The target is a YezG family immunity protein from Eubacteriales.

Target sequence: MMNDKIYQLIFDAVSDFLPEEWTDLIVYLEHGEEAYSYCFYVKTHGKYIKCFDLNIPEEKLLAAFARIEKKVSTERNKLDKCWSNMTMIIDGNGNMKTDFDYTDLSRGNYHYKKAWKKKYLV

Starting nanobody, numbered sequentially rather than by an antibody scheme: QVQLVETGGGLVQAGGSLRLSCAASGNNVNFFVYGWFRQAPGKQRELVAAITLGRKTSYADSVKGRFTISRDNTKGSVYLQMNSLKPEDTAVYYCAALSINSSDDIDLYWGRGTQVTVSS

Modelled complex:
């Protein structure tokens, strides 16, 4: 079980980048060995916008993802069985949910990400 | 696969200079945003300097004016020139890369670090 403080750290790391009006935040954290696939989507005006399309300065996004990765890797390394992907969901009512996936993504994640988008970006 | 290898660390007296190098190998390494981070014992890892694809740079306040980040895309290398070094600069320095490719995905890579020790 991941430390509950980590979810607040993840939200705090990206909250300054969110548009003034938003209803849902979906965070995708995929972990490998020294390589990571991170992104988030924010729902605003009924449409999901990925983090890269929010006009965030690239160096600030690097700093935010690095801060998340350090803490998440520390907590993940304490687990007996390591997940390959974590999804954090904050809905329009402020409720937070996390999903963990153990699918082996070491040989590629294209099809996994396509299915993920269909599942979560609704 | 992308790999980042840092070199150039070592022992230096206060007031001295060092130049760190980060050799990036793998696909699309010229299209990464790069940063240098450092972690002193008992401290959180902090961003020291970053450089974008367009060579826009940014620095932590504690190093501004003393450190310079640069990149050489023909060699796939990123550099951190550190001048006027202080004992407070003692840390393991890490190269990090953020890959923003044509897909929807953002990939973060780390090197294994190089030790910098500044003696008084």
């Amino acid at each position: 079980m991941m430390n509950d403080k980590i979810y607040q750290l993840i939200f705090d790391a990206v909250s300054d980048f969110l548009p003034e009006e938003w209803t849902d935040l979906i965070v995708y954290l995929e972990h490998g060995e020294e390589a990571y696939s991170y992104c988030f989507y924010v729902k605003t005006h009924g449409k999901y916008i990925k983090c890269f399309d929010l006009n965030i300065p690239e160096e600030k996004l690097l700093a935010a993802f690095a801060r998340i990765e350090k803490k998440v890797s520390t907590e993940r390394n304490k687990l007996d069985k390591c997940w390959s992907n974590m999804t954090m969901i904050i809905d329009g009512n402020g409720n937070m949910k996390t999903d963990f996936d153990y699918t082996d993504l070491s040989r590629g994640n294209y099809h996994y990400k396509k299915a993920w988008k269909k599942k979560y970006l609704v | 696969q992308v790999q980042l290898v840092e070199t150039g660390g070592g022992l230096v007296q206060a007031g001295g200079s060092l130049r760190l190098s980060c050799a990036a190998s793998g696909n699309n390494v010229n299209f990464f945003v790069y940063g240098w981070f450092r972690q002193a014992p008992g401290k959180q890892r902090e961003l020291v300097a970053a450089i974008t694809l367009g060579r826009k740079t940014s620095y932590a306040d504690s190093v501004k004016g003393r450190f310079t980040i640069s990149r050489d895309n023909t060699k796939g290398s990123v550099y951190l020139q550190m001048n006027s070094l202080k004992p407070e600069d003692t840390a393991v320095y890490y190269c990090a890369a953020l890959s923003i490719n044509s897909s929807d995905d953002i990939d973060l890579y780390w090197g294994r670090g190089t030790q910098v020790t500044v003696s008084s």

All structures and binding outcomes here are computed predictions, and none comes from an assay.

## Variant 1: Y109E

The binder's Tyr109 sits in CDR3 and rests against target Ala35. The predicted effect of Y109E is reduced target engagement relative to the baseline, here the starting design. The variant has no reliable modelled pose. Plausibly, glutamate gives up ring packing while bringing negative charge near the target's Glu34.

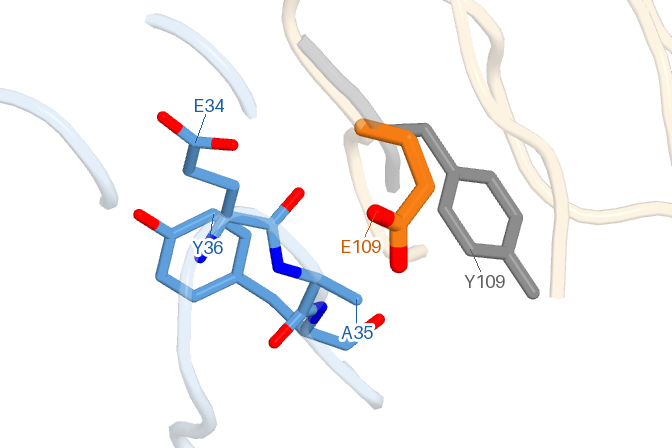
Y109E overlaid on the baseline pose, with the old side chain gray, the new one orange, and target Glu34, Ala35 and Tyr36 blue. Dashes in these pictures mark polar contacts in a single prediction; the text counts only contacts that most of the models share.

## Variant 2: L98V and D105S

In CDR3, Leu98 contacts target Leu61 and Leu62, while Asp105 forms a salt bridge with target Lys113. When it comes to L98V with D105S, predicted binding gets worse. No dependable pose emerges. Valine may be too short to reach the target's leucines, and serine cannot form a salt bridge, but the two effects can't be separated.

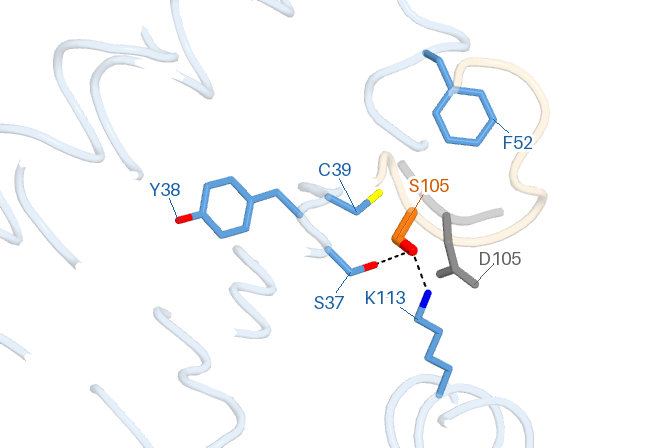
D105S beside target Ser37, Tyr38 and Lys113.

## Variant 3: V33H and D105W

Val33 in CDR1 lies against target Glu58, and the binder's Asp105 pairs with target Lys113. Together, V33H and D105W decrease the binder's predicted affinity. The bound arrangement is uncertain. Both edits put rings in place of compact side chains, so crowding at either site is a reasonable guess.

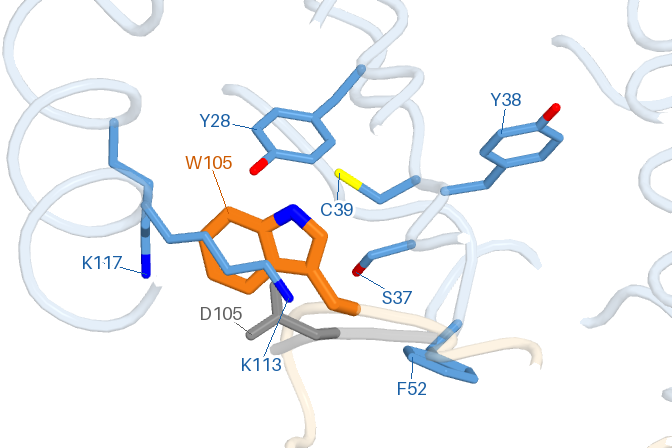
D105W among target residues including Tyr28, Ser37 and Lys113.

## Variant 4: I106V and D107P

CDR3's Ile106 makes a backbone-to-backbone hydrogen bond with target Tyr38 and touches target Phe65. Its neighbour Asp107 hydrogen bonds to target Ser37. The I106V and D107P pair weakens predicted affinity, leaving no trustworthy pose. Proline lacks aspartate's hydrogen-bonding side chain and may distort a backbone that pairs with the target's strand, while valine offers less surface for packing.

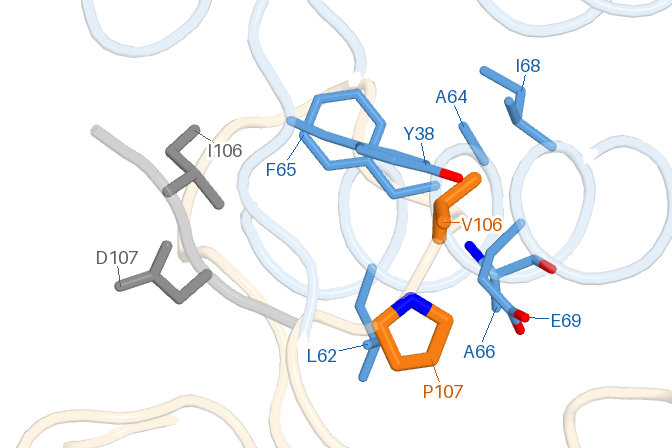
I106V and D107P overlaid on the baseline pose, with target Tyr38, Phe65 and Glu69.

## Variant 5: L108Y

Leu108 in CDR3 pairs its backbone with target Tyr36 and nestles among the target's Tyr36, Phe65 and Glu69. When L108Y is introduced into the baseline, modelled binding is weakened. The new contacts can't be assigned with confidence, but a long, rigid ring with a polar tip probably fits this space less well than leucine.

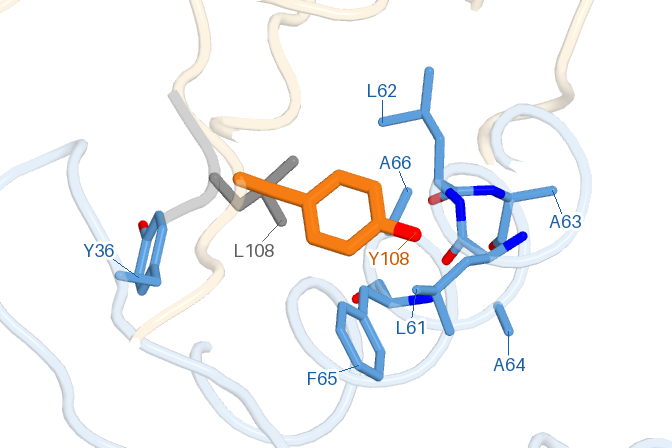
L108Y overlaid on the baseline pose, near target Tyr36, Leu62 and Phe65.

## Variant 6: L98G

This edit removes the CDR3 side chain that meets target Leu61 and Leu62. The computed effect of L98G is reduced engagement relative to the baseline, with no settled pose. Glycine likely leaves a gap over this hydrophobic part of the target's helix, and it may also loosen the loop.

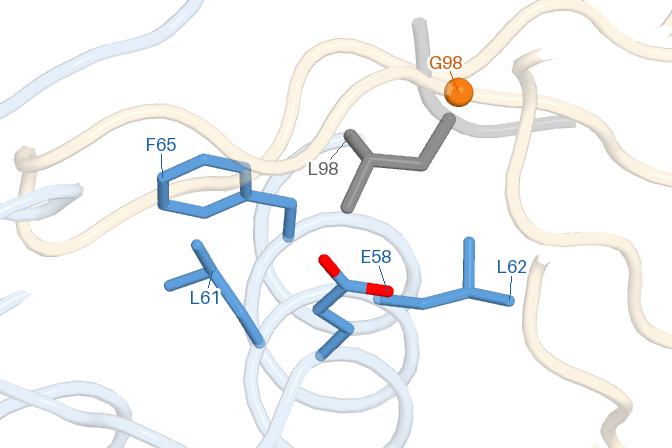
L98G overlaid on the baseline pose, facing target Leu61, Leu62 and Phe65.

## Variant 7: V33Y and A50D

The binder's Val33 contacts target Glu58, and Ala50 in CDR2 just grazes target Glu59. With V33Y and A50D, predicted binding gets worse. There is no reliable complex to inspect. Aspartate could be repelled by these acidic target residues, tyrosine could be too large, or both.

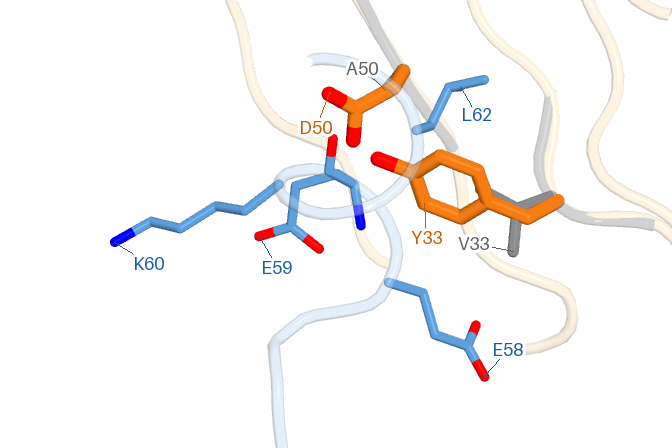
V33Y and A50D overlaid on the baseline pose, near target Glu58, Glu59 and Leu62.

## Variant 8: T52R

Thr52 in CDR2 makes only glancing contact with target Glu58 and Glu59. The T52R edit decreases the binder's expected affinity, and its placement on the target becomes uncertain. A positive charge beside glutamates looks attractive on paper, but arginine may lack the room or geometry to pair with them.

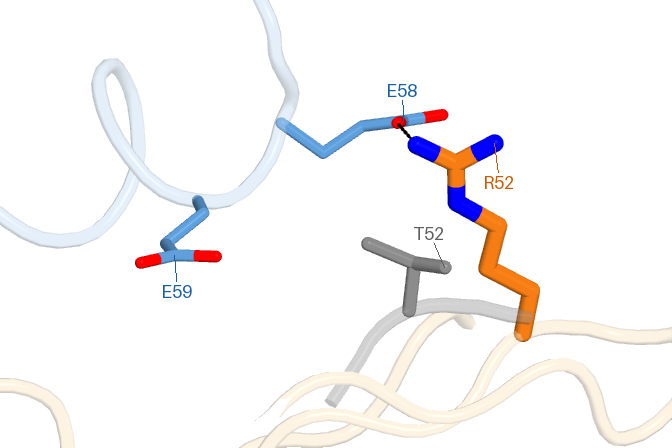
T52R with target Glu58 and Glu59.

## Variant 9: V29I and Y34F

Both positions are in CDR1. Val29 has no lasting target contact, and Tyr34 only brushes target Leu62. The V29I and Y34F pair greatly improves predicted affinity, and both edits enter the baseline.

Ile29 still makes no steady contact, and Phe34 still only brushes Leu62. Elsewhere, binder Arg45 now leans on target Lys70, while binder Ile100 loses contact with target Glu58. These shifts don't explain so large a gain. Better packing within the nanobody is possible, though neither edit can be credited alone.

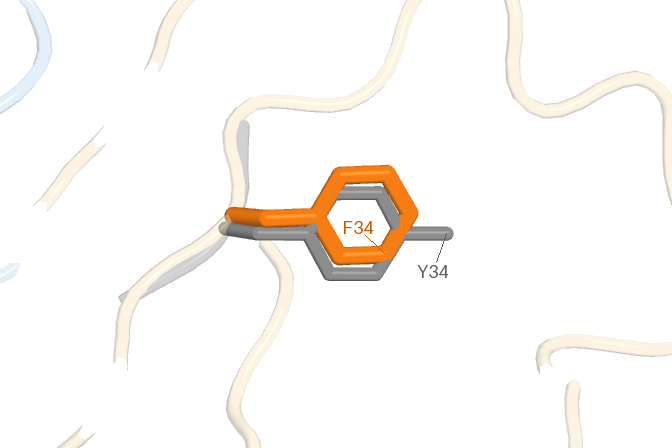
Y34F, with no target residue close enough to be drawn.

## Variant 10: V33W

In the new baseline, the binder's Val33 still lies against target Glu58. When V33W is introduced, predicted binding is greatly weakened, and no convincing pose remains. This edit isolates position 33 and suggests that space there is limited, which also fits the histidine and tyrosine variants.

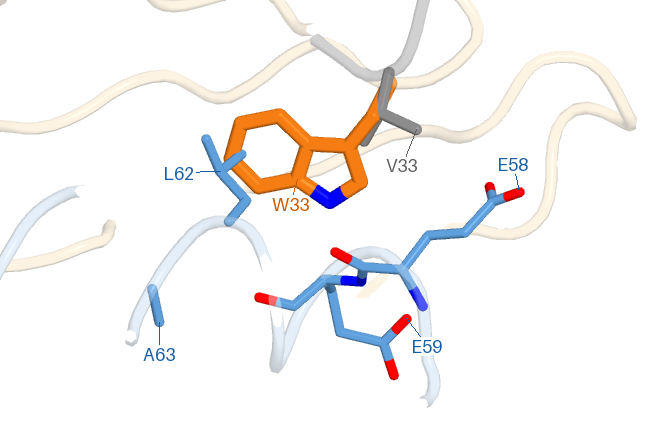
V33W overlaid on the baseline pose, beside target Glu58, Glu59, Leu62 and Ala63.

## Variant 11: D104S and I106L

CDR3's Asp104 forms a salt bridge with target Lys117. Nearby, Ile106 touches target Phe52 and Phe65 and pairs with the backbone of target Tyr38. The predicted effect of D104S with I106L is reduced engagement relative to the baseline.

Ser104 contacts target Lys50 and makes a backbone hydrogen bond to it, but the salt bridge is gone. Leu106 keeps Tyr38 and Phe65 and adds a backbone hydrogen bond to target Ser37, yet loses Phe52. Binder Ile100 also regains target Glu58. The additions apparently don't make up for losing the charge pair, isoleucine's fit, or both.

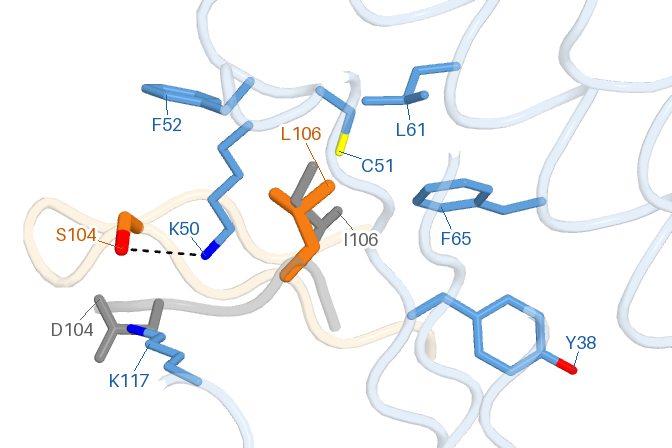
I106L and D104S with target Tyr38, Lys50, Phe52, Phe65 and Lys117.

## Variant 12: S103G and D105L

In CDR3, Ser103 hardly reaches target Lys50, while Asp105 has its salt bridge to target Lys113. Now, when it comes to S103G with D105L, predicted binding gets much better, and both edits are carried forward.

Gly103 makes a backbone hydrogen bond to Lys113, and Leu105 settles against the target's Tyr28, Ser37 and Lys113. The gain comes despite losing both the Asp105 salt bridge and the one from binder Asp104 to target Lys117. Leucine probably suits the tyrosine ring and lysine's hydrocarbon stem, while glycine may let the loop turn toward the lysine. Their separate contributions are unknown.

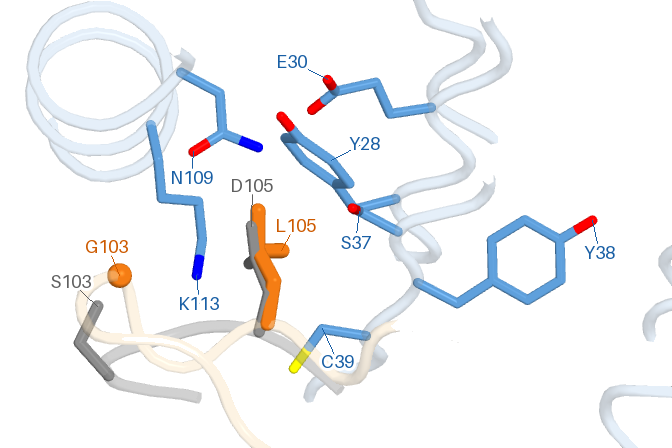
D105L and S103G with target Tyr28, Ser37, Asn109 and Lys113.

## Variant 13: L53K and L98A

Leu53 in CDR2 touches target Glu58 and makes a backbone hydrogen bond to it. Leu98 in CDR3 now covers target Leu61, Leu62 and Phe65. Together, L53K and L98A sharply decrease the binder's computed affinity.

Lys53 keeps those contacts and adds a salt bridge with Glu58, but Ala98 manages only a faint touch on Leu62. In the framework, Arg45 loses its salt bridge to target Glu69 and sits near the like-charged target Lys70, and Trp110 comes off target Tyr36. Lost hydrophobic packing at 98 is the likelier cause, since the valine and glycine variants also fare worse.

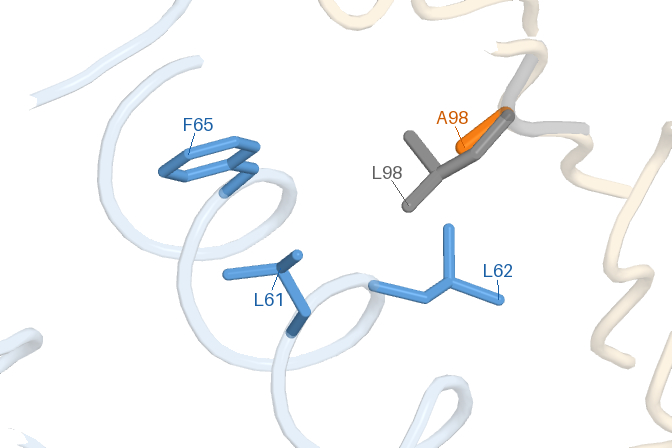
L98A opposite target Leu61, Leu62 and Phe65.

## Variant 14: V33R and T52Y

The binder's Val33 and Thr52 both rest on target Glu58 in this baseline. The V33R and T52Y pair greatly weakens predicted affinity, with no reliable pose to show new contacts. Excess bulk is a plausible cause, as every variant with a larger residue at either position has done worse, even with a charge complementary to the target's.

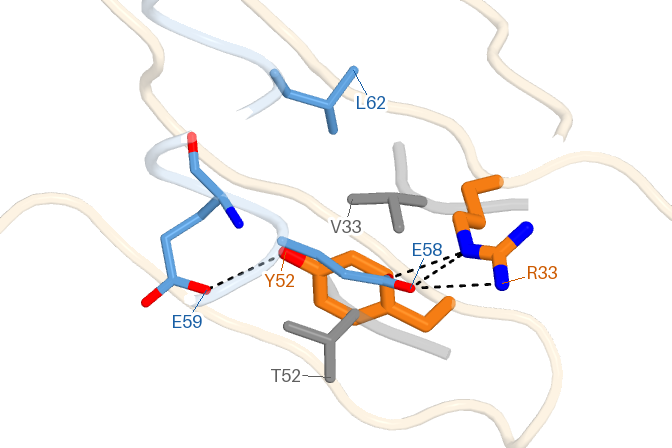
T52Y and V33R near target Glu58, Glu59 and Leu62.

## Variant 15: G103K and L108V

In CDR3, Gly103 hydrogen bonds through its backbone to target Lys113, and Leu108 pairs with target Tyr36 and touches target Glu69. When G103K and L108V are introduced, modelled binding is greatly weakened.

Both backbone interactions survive. Lys103 adds contacts with target Asn109 and Tyr110, Val108 adds target Tyr38, and binder Phe37 and Leu47 reach target Ala63. However, binder Arg45 again loses its salt bridge to Glu69 and lies near target Lys70. That change, or strain from replacing glycine, may outweigh the added contacts.

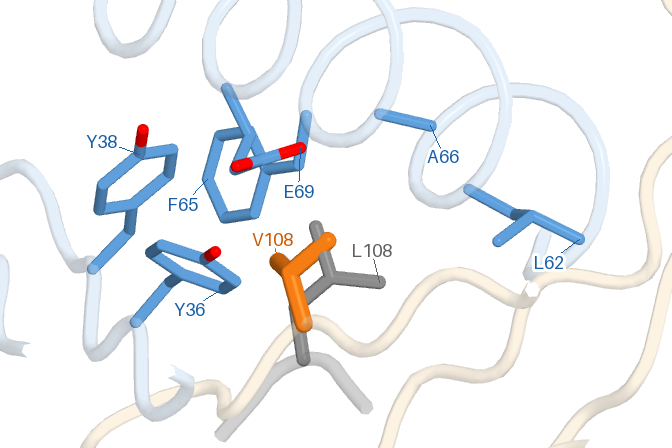
L108V among target Tyr36, Tyr38, Phe65 and Glu69.

## Variant 16: F34M

Phe34 in CDR1 makes only marginal contact with target Leu62. The predicted effect of F34M is improved engagement relative to the baseline, so the edit is kept. Met34 is just as marginal a contact, but binder Phe32 now meets target Leu61. The benefit is probably indirect, with flexible methionine letting CDR1 sit better against the helix.

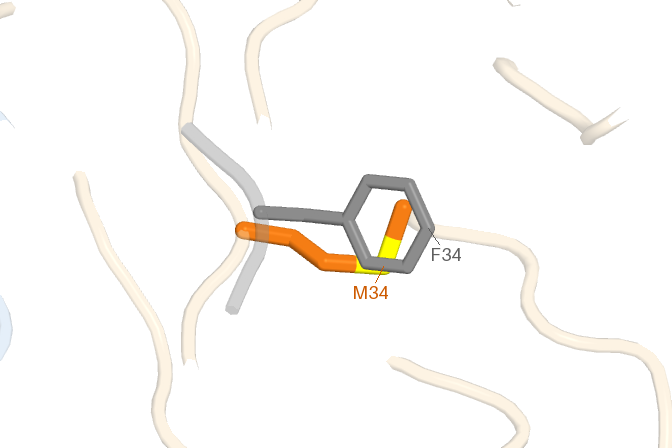
F34M, with no target residue near enough to be shown.

## The resulting design

The best design is variant 16, which carries V29I, Y34M, S103G and D105L relative to the start. It is predicted to bind far better than the starting nanobody, and its interface is modelled with confidence.

Final sequence: QVQLVETGGGLVQAGGSLRLSCAASGNNINFFVMGWFRQAPGKQRELVAAITLGRKTSYADSVKGRFTISRDNTKGSVYLQMNSLKPEDTAVYYCAALSINSGDLIDLYWGRGTQVTVSS

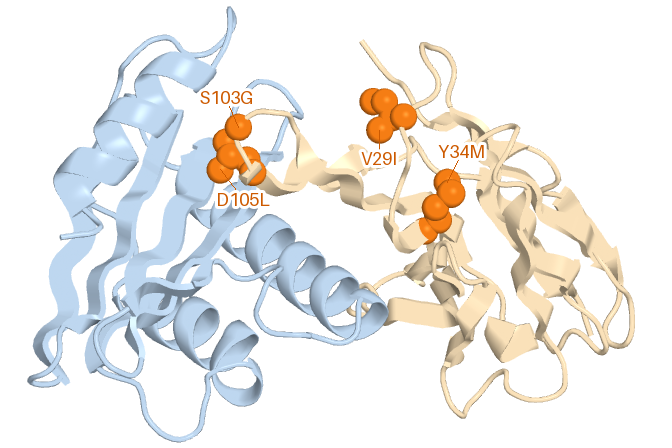
The whole final complex, with the target pale blue, the binder pale orange and the side chains that differ from the start as orange spheres.

## What this target wants from a binder

The predictions favor a CDR3 that pairs backbone to backbone with the target's strand, Ile106 with target Tyr38 and Leu108 with target Tyr36, while Asp107 hydrogen bonds to target Ser37. Aliphatic binder side chains supply much of the packing: Leu98 on target Leu61, Leu62 and Phe65, Ile100 and Ile106 on target Phe52, and Leu105 on target Tyr28 and Lys113. Glycine at 103 with leucine at 105 is preferred to the original polar pair.

Around this core, binder Phe37 and Trp110 cover target Ala66, binder Arg45 and Trp110 engage target Glu69, and binder Asp104 pairs with target Lys50. Those framework residues are never edited, so their roles rest on modelled contacts alone. Facing target Glu58 and Glu59, the predictions favor compact residues, namely Val33, Ala50 and Thr52. They also favor methionine at binder position 34, with Ile29 carried along, although neither has much direct contact.

The edits to avoid, on these predictions, are those that shorten Leu98, enlarge positions 33 or 52, put tyrosine at 108 or put glutamate at 109. Combinations that alter 106 to 108 also fare worse, and a new salt bridge or extra contacts should not be expected to rescue a poorer fit.